Engineer: The target is the DNA/RNA-binding protein Alba-like domain-containing protein from Coccomyxa viridis. Every structure and binding effect discussed here is a computer prediction, not a measurement.

Target sequence: MAQDGQPSSSQHPATILVSSTRKPMSYINLAKRFLSEHGEVHLSALGVAIGPMVTVAEILKSRELAVVSRLRTSLEDVTVDQRLREKPKMDIILTKSASFDAVISQESSEGKSNRHQEQPEDEPSGS

Starting binder, a 64-residue minibinder: MTEEEAEFYIELAERLLSEYEAEILKNRGNAKEVERYRERHARFLDALIREFREEAEEEEEEES

The predicted pose of the binder on its target:
């Protein structure tokens, strides 16, 4: 476990630093790729960027692609105009849900045809 | 950012924190540990609310 490679000496390879200047869908797509490739994704945001970050996390959870593995909050001291201010910071580690592979495969094959009113999610692949 | 957007983001953050606290209580059954998380989360939420409100006020001042 401690030998997950040397490239993470500065940062974990599946880390996404969320900012408010990028499109939310690009974070969703990147997170799905990291979940597929690494089994997890680490989201990190400071200050107002926490808003978009929690939105990304909620979307991944609601689509049954990921579950929250760890959640950490902290207050960082930042100097603004020669005054110390406490800025909120949030870090969320998400891991693949049990249904990740099935949901990803289903999204590819459906192509938005909308024919699954027969409730395929209740098929015995669950649990 | 608008006041409506800020309220929406705060609601999402509160939901995530509350769900995580519930998971900790369910898995560990330690009321003292959950109380420590709640205290930390409360201070975090206060700081987050302030950030969003200041951002919304700055936008209003520039428009006038």
């Amino acid at each position: 476990m401690a030998q997950d490679g040397q490239p993470s000496s500065s940062q974990h390879p599946a880390t996404i630093l969320v900012s408010s200047t990028r499109k939310p869908m690009s974070y969703i797509n990147l997170a799905k790729r990291f979940l597929s490739e690494h089994g997890e994704v680490h989201l990190s945001a400071l200050g107002v960027a926490i808003g978009p970050m929690v939105t990304v996390a909620e979307i991944l959870k609601s689509r049954e692609l990921a579950v929250v593995s760890r959640l950490r909050t902290s207050l960082e001291d930042v100097t603004v105009d020669q005054r110390l201010r406490e800025k909120p910071k949030m870090d969320i580690i998400l891991t693949k849900s049990a249904s990740f592979d099935a949901v990803i495969s289903q999204e590819s094959s459906e192509g938005k045809s909308n024919r699954h009113q027969e409730q395929p999610e209740d098929e015995p692949s669950g649990s | 950012m608008t006041e409506e957007e800020a309220e929406f983001y705060i609601e999402l953050a509160e939901r995530l924190l509350s769900e995580y606290e519930a998971e900790i209580l369910k898995n560990r059954g330690n009321a003292k540990e959950v109380e420590r998380y709640r205290e930390r989360h409360a201070r975090f939420l206060d700081a987050l609310i302030r950030e969003f409100r200041e951002e919304a006020e700055e936008e209003e001042e520039e428009e006038s």

The first mutant carries two substitutions: L to P at position 17 and F to L at position 52. L17, in the binder's first helix, packs against the target's L71 and M90; F52, in its second helix, rests on the target's V48. Is this pair a neutral change as far as binding goes?

Analyst: No, it's detrimental, by a large predicted margin. P17 has no steady contact with the target, while L52 still covers V48. The salt bridge from the binder's E19 to the target's K61 also disappears. Proline tends to break helices, which probably explains much of this, though the two substitutions weren't separated.

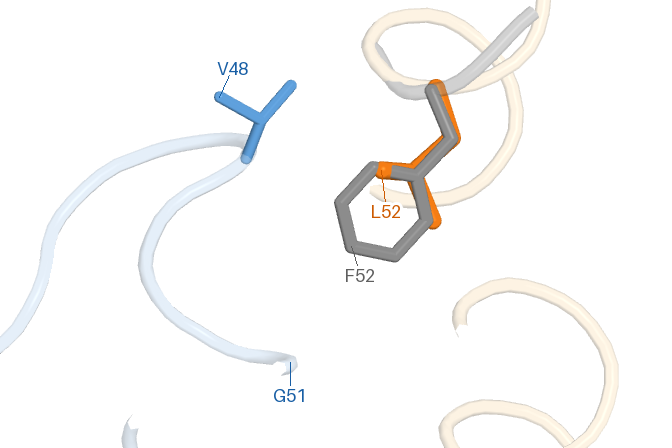
Binder substitution F to L at position 52 (old side chain gray, new one orange) beside target residues V48 and G51 (blue). Only one of the repeated predictions is pictured each time, with dashes for its possible hydrogen bonds; the text follows the consensus of the predictions, so the two can differ.

Engineer: Back to the starting design, then. Next come Y to F at position 9 and L to H at position 17, both in helix 1. Y9 packs on the target's G51 and P52, and L17 on L71 and M90. I'm worried this pair might wreck binding. Should I be?

Analyst: Yes, binding is predicted to worsen, plainly though not drastically. F9 keeps G51 but loses P52; H17 keeps L71 but loses M90. A likely factor is that histidine is more polar than leucine and suits a greasy patch less well. The pair can't be split.

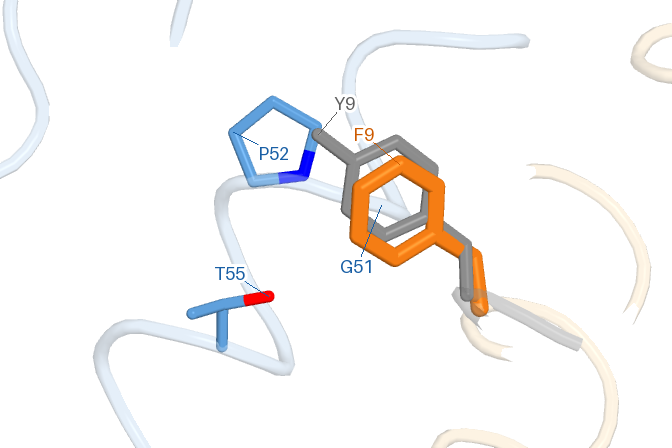
Binder substitution Y to F at position 9, with target residues G51, P52 and T55.

Engineer: Now four at once: Y to L at position 9, R to T at 40, L to F at 48 and R to Q at 50. Y9 has its G51 and P52 contacts; in helix 2, L48 packs on the target's I50 and P88, R40 only grazes T73, and R50 touches nothing steadily. Say what this mutant does to the interaction with the target.

Analyst: It's predicted to loosen the interaction severely. The model can't place this binder reliably on the target, so there are no contacts to interpret and no way to tell which substitution matters.

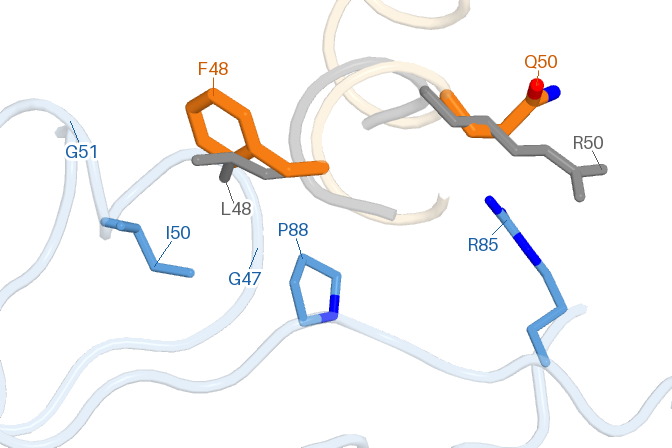
Binder substitutions L to F at position 48 and R to Q at position 50, with target residues G47, I50, G51, R85 and P88.

Engineer: A single substitution next: A to V at position 13, in helix 1, where the alanine just brushes the target's V54. Should it be considered a gain-of-binding variant?

Analyst: No, predicted binding is about neutral, so the best design so far stays as it was. V13 does pack on V54, as a larger greasy side chain might, but L17 loses M90. Those changes may offset each other.

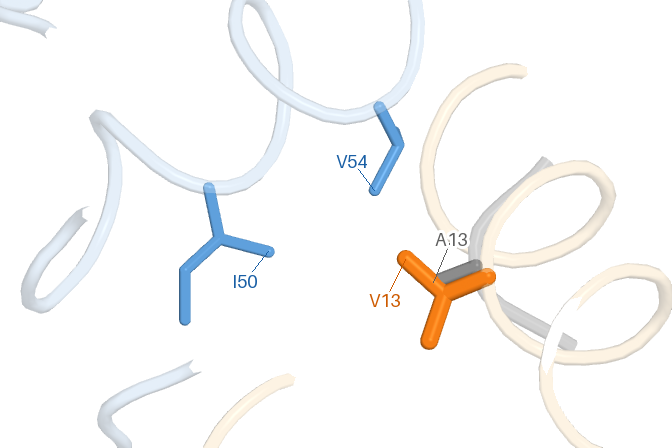
Binder substitution A to V at position 13, with target residues I50 and V54.

Engineer: Then H to N at position 41, in helix 2, where the histidine packs on the target's T73. Is that a neutral change as far as binding goes?

Analyst: No, it's beneficial in the predictions, and N41 is carried forward. It hydrogen-bonds to T73 instead of just packing there. A small polar side chain probably suits the threonine's hydroxyl, and with only one substitution, the gain belongs to it.

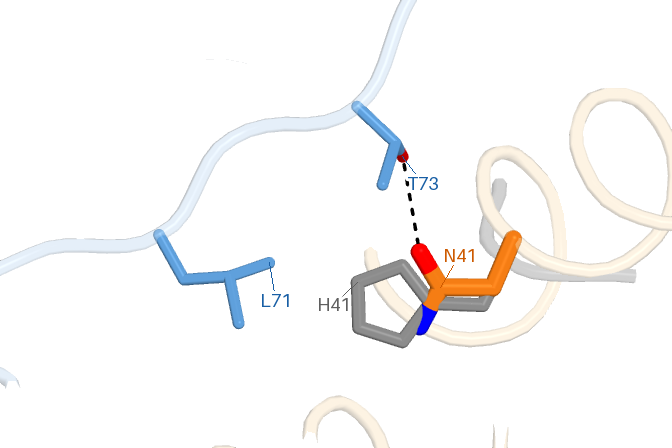
Binder substitution H to N at position 41, with target residues L71 and T73.

Engineer: With N41 in place, the next mutant has L to K at position 16, A to Q at 47, E to R at 51 and F to Y at 52. L16 packs on the target's V54 and K61, A47 on P88, E51 on G47 and P88, and F52 on V48. I'm worried these might wreck binding. Should I be?

Analyst: Yes, binding is predicted to worsen greatly. Some new contacts do form: K16 pairs with the target's E58, and Y52 hydrogen-bonds to the backbone of V48 and G51. But R51 sits near the target's R85, and E19 loses its salt bridge with K61. Repulsion between the two arginines is a plausible contributor, not a proven cause.

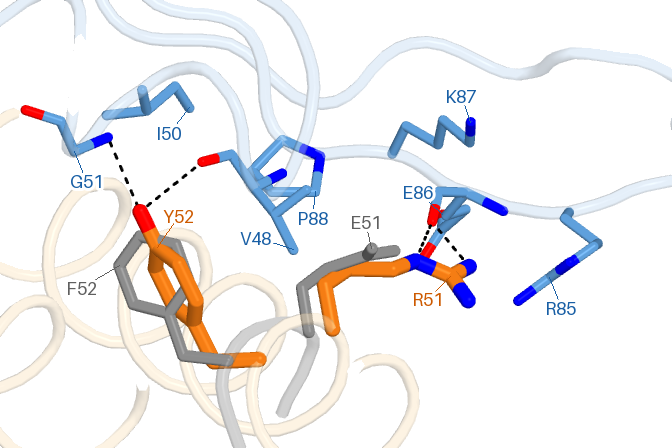
Binder substitutions E to R at position 51 and F to Y at position 52, with target residues V48, I50, G51, R85, E86, K87 and P88.

Engineer: Now a tyrosine pair in helix 2: N to Y at position 41 and F to Y at position 44. N41 holds its hydrogen bond to T73, and F44 packs on the target's I50, T73, P88, K89 and M90. Say what this does to the interaction with the target.

Analyst: It loosens it, with a large predicted loss. Y44 reaches S74 and L75 and hydrogen-bonds to the backbone of K89, but gives up I50. Y41 has no steady contact at all. The lost T73 hydrogen bond may matter, though the pair hides each one's share.

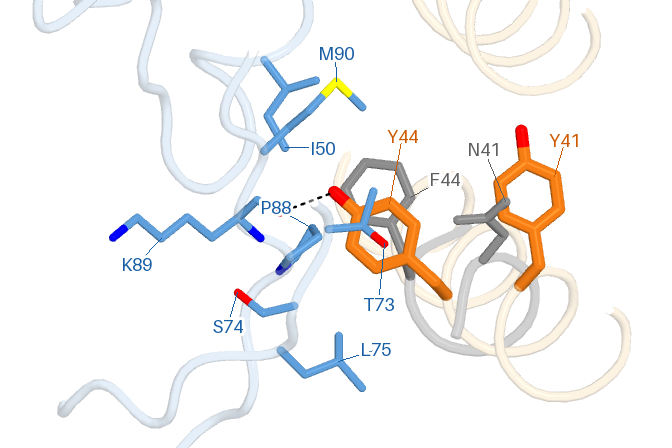
Binder substitutions F to Y at position 44 and N to Y at position 41, with target residues I50, T73, S74, L75, P88, K89 and M90.

Engineer: Next, L to N at position 12, R to L at 43, F to S at 44 and F to W at 52. L12, in helix 1, packs on the target's V54, T55 and E58; R43 grazes L75; F44 and F52 have the contacts already described. Should this be considered a gain-of-binding variant?

Analyst: No, it loses binding heavily in the predictions. There's no dependable placement on the target, so the contacts can't explain why. Replacing two greasy residues, L12 and F44, with small polar ones is a reasonable suspect.

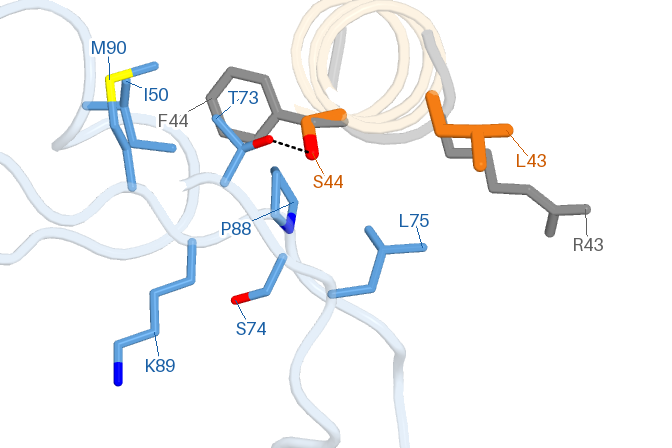
Binder substitutions F to S at position 44 and R to L at position 43, with target residues I50, T73, S74, L75, P88, K89 and M90.

Engineer: Another helix 2 set: R to I at position 43, F to Y at 44, E to Q at 51 and E to V at 55. E55 only skims the target's V48; the others are as before. Is this a neutral change as far as binding goes?

Analyst: No, it's detrimental, with a plain predicted loss. V55 packs on V48, and Y44 again hydrogen-bonds to the K89 backbone, yet N41 loses T73 and Q51 loses P88. Q51 also lacks the negative charge that could favor the basic residues nearby. The four aren't separable.

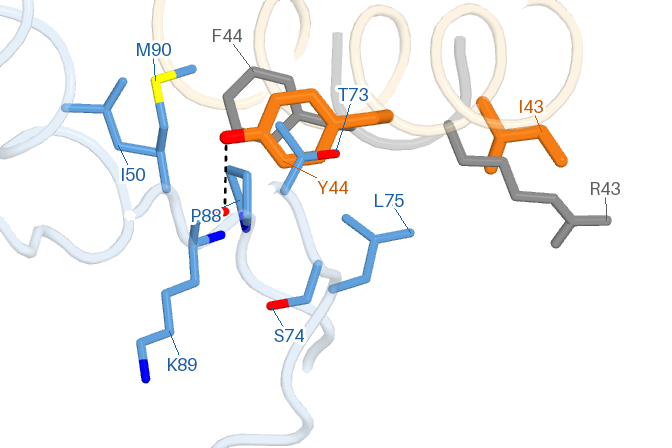
Binder substitutions F to Y at position 44 and R to I at position 43, with target residues I50, T73, S74, L75, P88, K89 and M90.

Engineer: Position 51 alone, then: E to D, from a glutamate packing on the target's G47 and P88. I'm worried it might wreck binding. Should I be?

Analyst: No, it seems to leave predicted binding alone, so E51 stays for now. D51 forms a salt bridge with R85 and keeps P88, but gives up G47. The shorter acid seems to trade one contact for another.

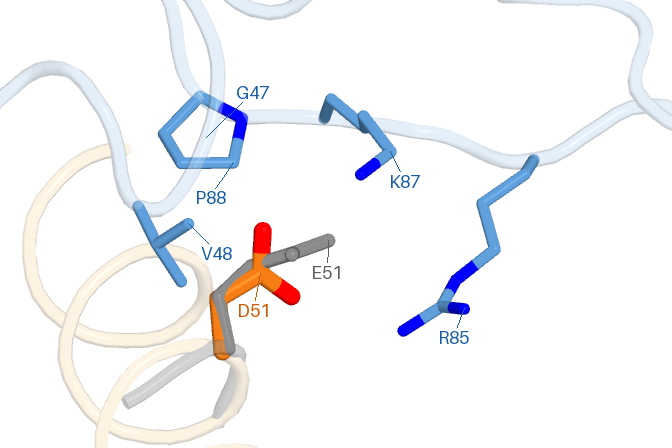
Binder substitution E to D at position 51, with target residues G47, V48, R85, K87 and P88.

Engineer: In helix 1, A to R at position 13 and R to K at position 15. A13 brushes the target's V54 and R15 lightly touches E58. Say what this pair does to the interaction with the target.

Analyst: It's predicted to loosen it badly, and the binder has no trustworthy placement. The contacts therefore explain nothing. Valine was tolerated at 13, so the size and charge of arginine there are a possible problem, but K15 can't be cleared.

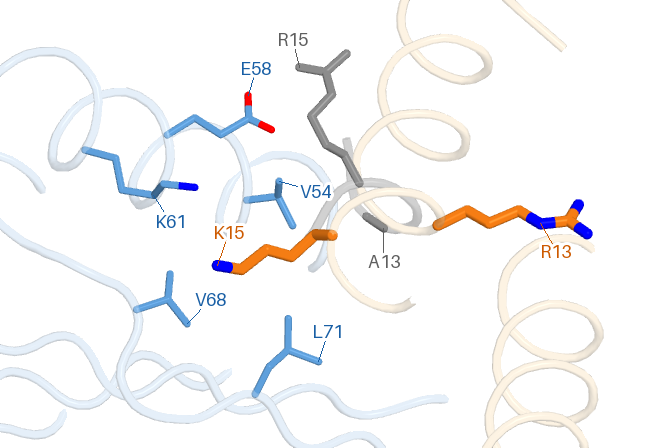
Binder substitutions R to K at position 15 and A to R at position 13, with target residues V54, E58, K61, V68 and L71.

Engineer: E to Q at position 19 and R to I at position 43 come next. E19 has a salt bridge with the target's K61 but sits near the like-charged E58; R43 grazes L75. Should this be considered a gain-of-binding variant?

Analyst: No, predicted binding is about neutral, and neither is kept. Q19 replaces the salt bridge with a hydrogen bond to K61, and I43 packs on L75. Losing an attraction to K61 while easing repulsion from E58 could roughly balance.

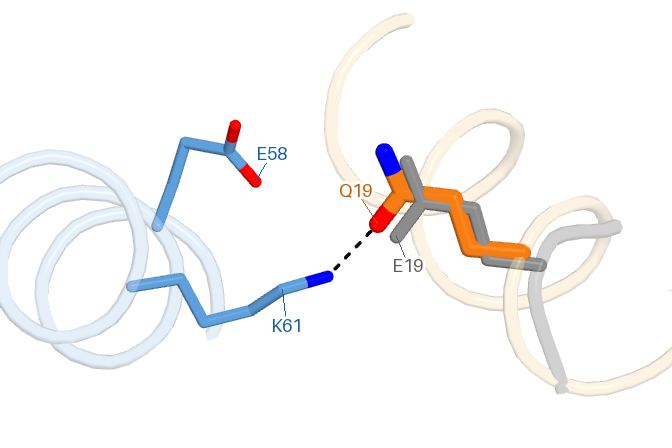
Binder substitution E to Q at position 19, with target residues E58 and K61.

Engineer: Now E to R at position 23, in helix 1, where the glutamate has no steady contact, with E to D at position 55, where it skims V48. Is this pair a neutral change as far as binding goes?

Analyst: No, it's beneficial in the predictions, and both join N41 in the best design so far. R23 hydrogen-bonds to the backbone of the target's V68, and D55 packs on V48, as does the binder's M1. Arginine's long polar side chain is a likely help, but the pair shares the credit.

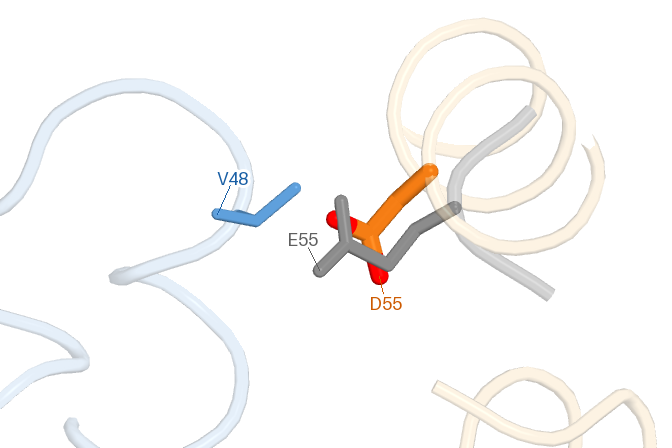
Binder substitution E to D at position 55, with target residue V48.

Engineer: On that design, I to L at position 10, A to E at 22, V to L at 34 and E to D at 51. The first three residues have no steady target contact. E51 now packs on G47, K87 and P88 and has a salt bridge with K87. I'm worried these might wreck binding. Should I be?

Analyst: No, they should enhance it, and all four are carried forward. D51 bridges both R85 and K87, and F52 also packs on G51. Opposite charges fit that account, but E to D was neutral alone in an earlier background, so the source of the gain stays open. Positions 10, 22 and 34 still don't touch the target.

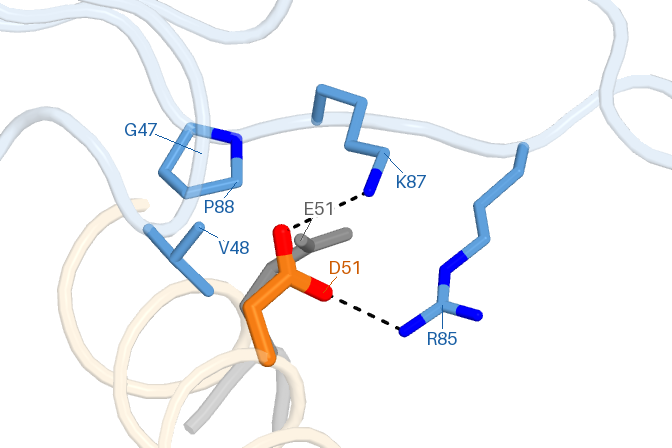
Binder substitution E to D at position 51, with target residues G47, V48, R85, K87 and P88.

Engineer: Next, L to Y at position 17, E to D at 19, R to M at 43 and L to F at 48. L17 packs on L71 and M90, E19 bridges K61, R43 grazes L75, and L48 packs on I50 and P88. Say what this does to the interaction with the target.

Analyst: It's predicted to loosen it sharply. Y17 loses M90 and F52 loses G51, yet D19 keeps its salt bridge, F48 keeps both contacts and M43 packs on L75. Tyrosine's bulk at 17 may fit poorly, but the contacts only partly account for so large a loss.

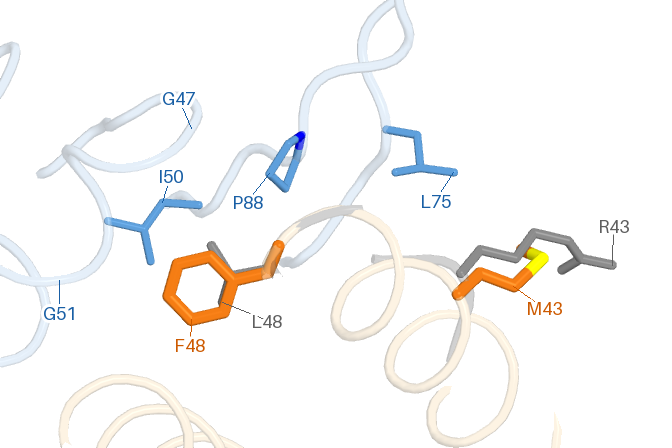
Binder substitutions L to F at position 48 and R to M at position 43, with target residues G47, I50, G51, L75 and P88.

Engineer: Now Y to L at position 9, E to A at 19, Y to W at 20 and D to E at 51. Y9 packs on G51 and P52, E19 bridges K61, Y20 packs on the target's R70 and L71, and D51 bridges R85 and K87. Should this be considered a gain-of-binding variant?

Analyst: No, it loses binding by a wide predicted margin. The whole binder shifts: L9, A19 and W20 have no steady contact, and E51 keeps only the K87 salt bridge. Alanine can't replace E19's charge, one likely cost among several.

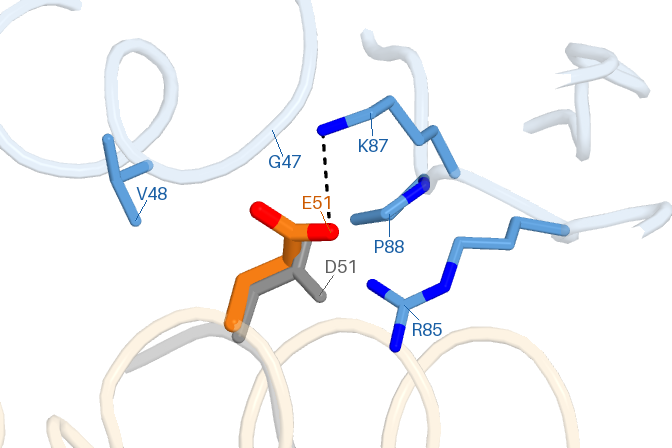
Binder substitution D to E at position 51, with target residues G47, V48, R85, K87 and P88.

Engineer: R to M at position 23, Y to T at 37, F to I at 44 and D to L at 51. R23 holds the V68 backbone, Y37 grazes L71, F44 spans I50 to M90, and D51 has its two salt bridges. Is this a neutral change as far as binding goes?

Analyst: No, it's detrimental, with a large predicted loss. M23 and L51 still pack on the target but lose the hydrogen bond and salt bridges, while I44 loses I50, K89 and M90. Swapping charged side chains for greasy ones beside basic residues probably hurts, in unknown proportion.

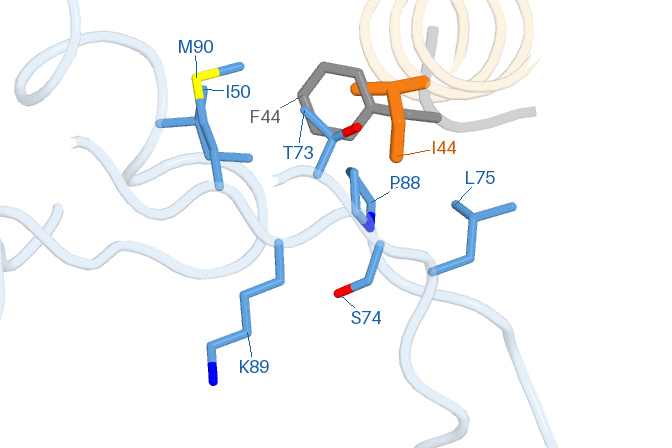
Binder substitution F to I at position 44, with target residues I50, T73, S74, L75, P88, K89 and M90.

Engineer: And Y to Q at position 9 by itself, where the tyrosine packs on G51 and P52. I'm worried it might wreck binding. Should I be?

Analyst: Yes, binding is predicted to worsen, plainly. Q9 keeps G51 but loses P52, and R43 picking up L75 doesn't compensate. A polar amide is probably a poorer partner for proline than an aromatic ring, and here the loss belongs to one substitution.

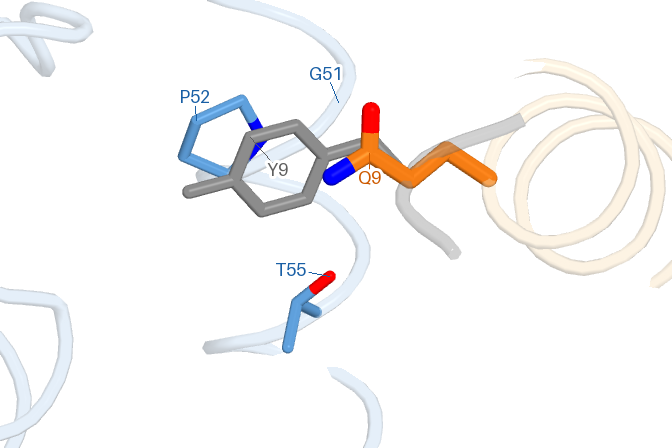
Binder substitution Y to Q at position 9, with target residues G51, P52 and T55.

Engineer: So which design stands as the overall best?

Analyst: The one with L10, E22, R23, L34, N41, D51 and D55, predicted to be far better than the start.

Final sequence: MTEEEAEFYLELAERLLSEYEERILKNRGNAKELERYRERNARFLDALIRDFREDAEEEEEEES

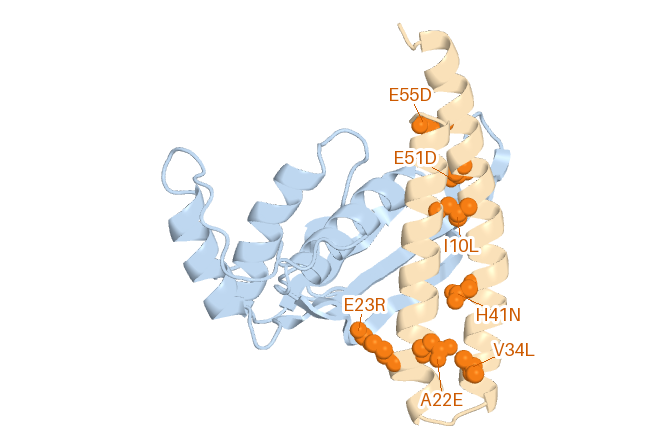
The whole final complex, target pale blue and binder pale orange, with side chains that differ from the start as orange spheres.

Engineer: What does this target want from a binder?

Analyst: The predictions favor a greasy core flanked by well-placed polar groups. In helix 1, L12 and L16 cover the target's V54, and L17 covers L71 and M90. In helix 2, F44 and L48 cover I50 and P88, while F52 sits on V48. Every replacement tried at these six positions belonged to a losing mutant, but always in company, so the case for each is suggestive. Position 9 is firmer: tyrosine beats glutamine on its own.

Around that core, asparagine at 41 suits T73, the clearest single gain. An acid at 51 suits R85 and K87, with aspartate and glutamate about equal when compared alone. Position 19 should keep a partner for K61, either an acid or perhaps glutamine. Arginine at 23 can reach the V68 backbone, though its gain is shared with D55.

What to avoid is proline inside a helix, positive charge at 51 and polar replacements in the greasy core. Extra contacts aren't enough either: tyrosine at 44 gained several, yet both mutants carrying it were predicted to bind worse.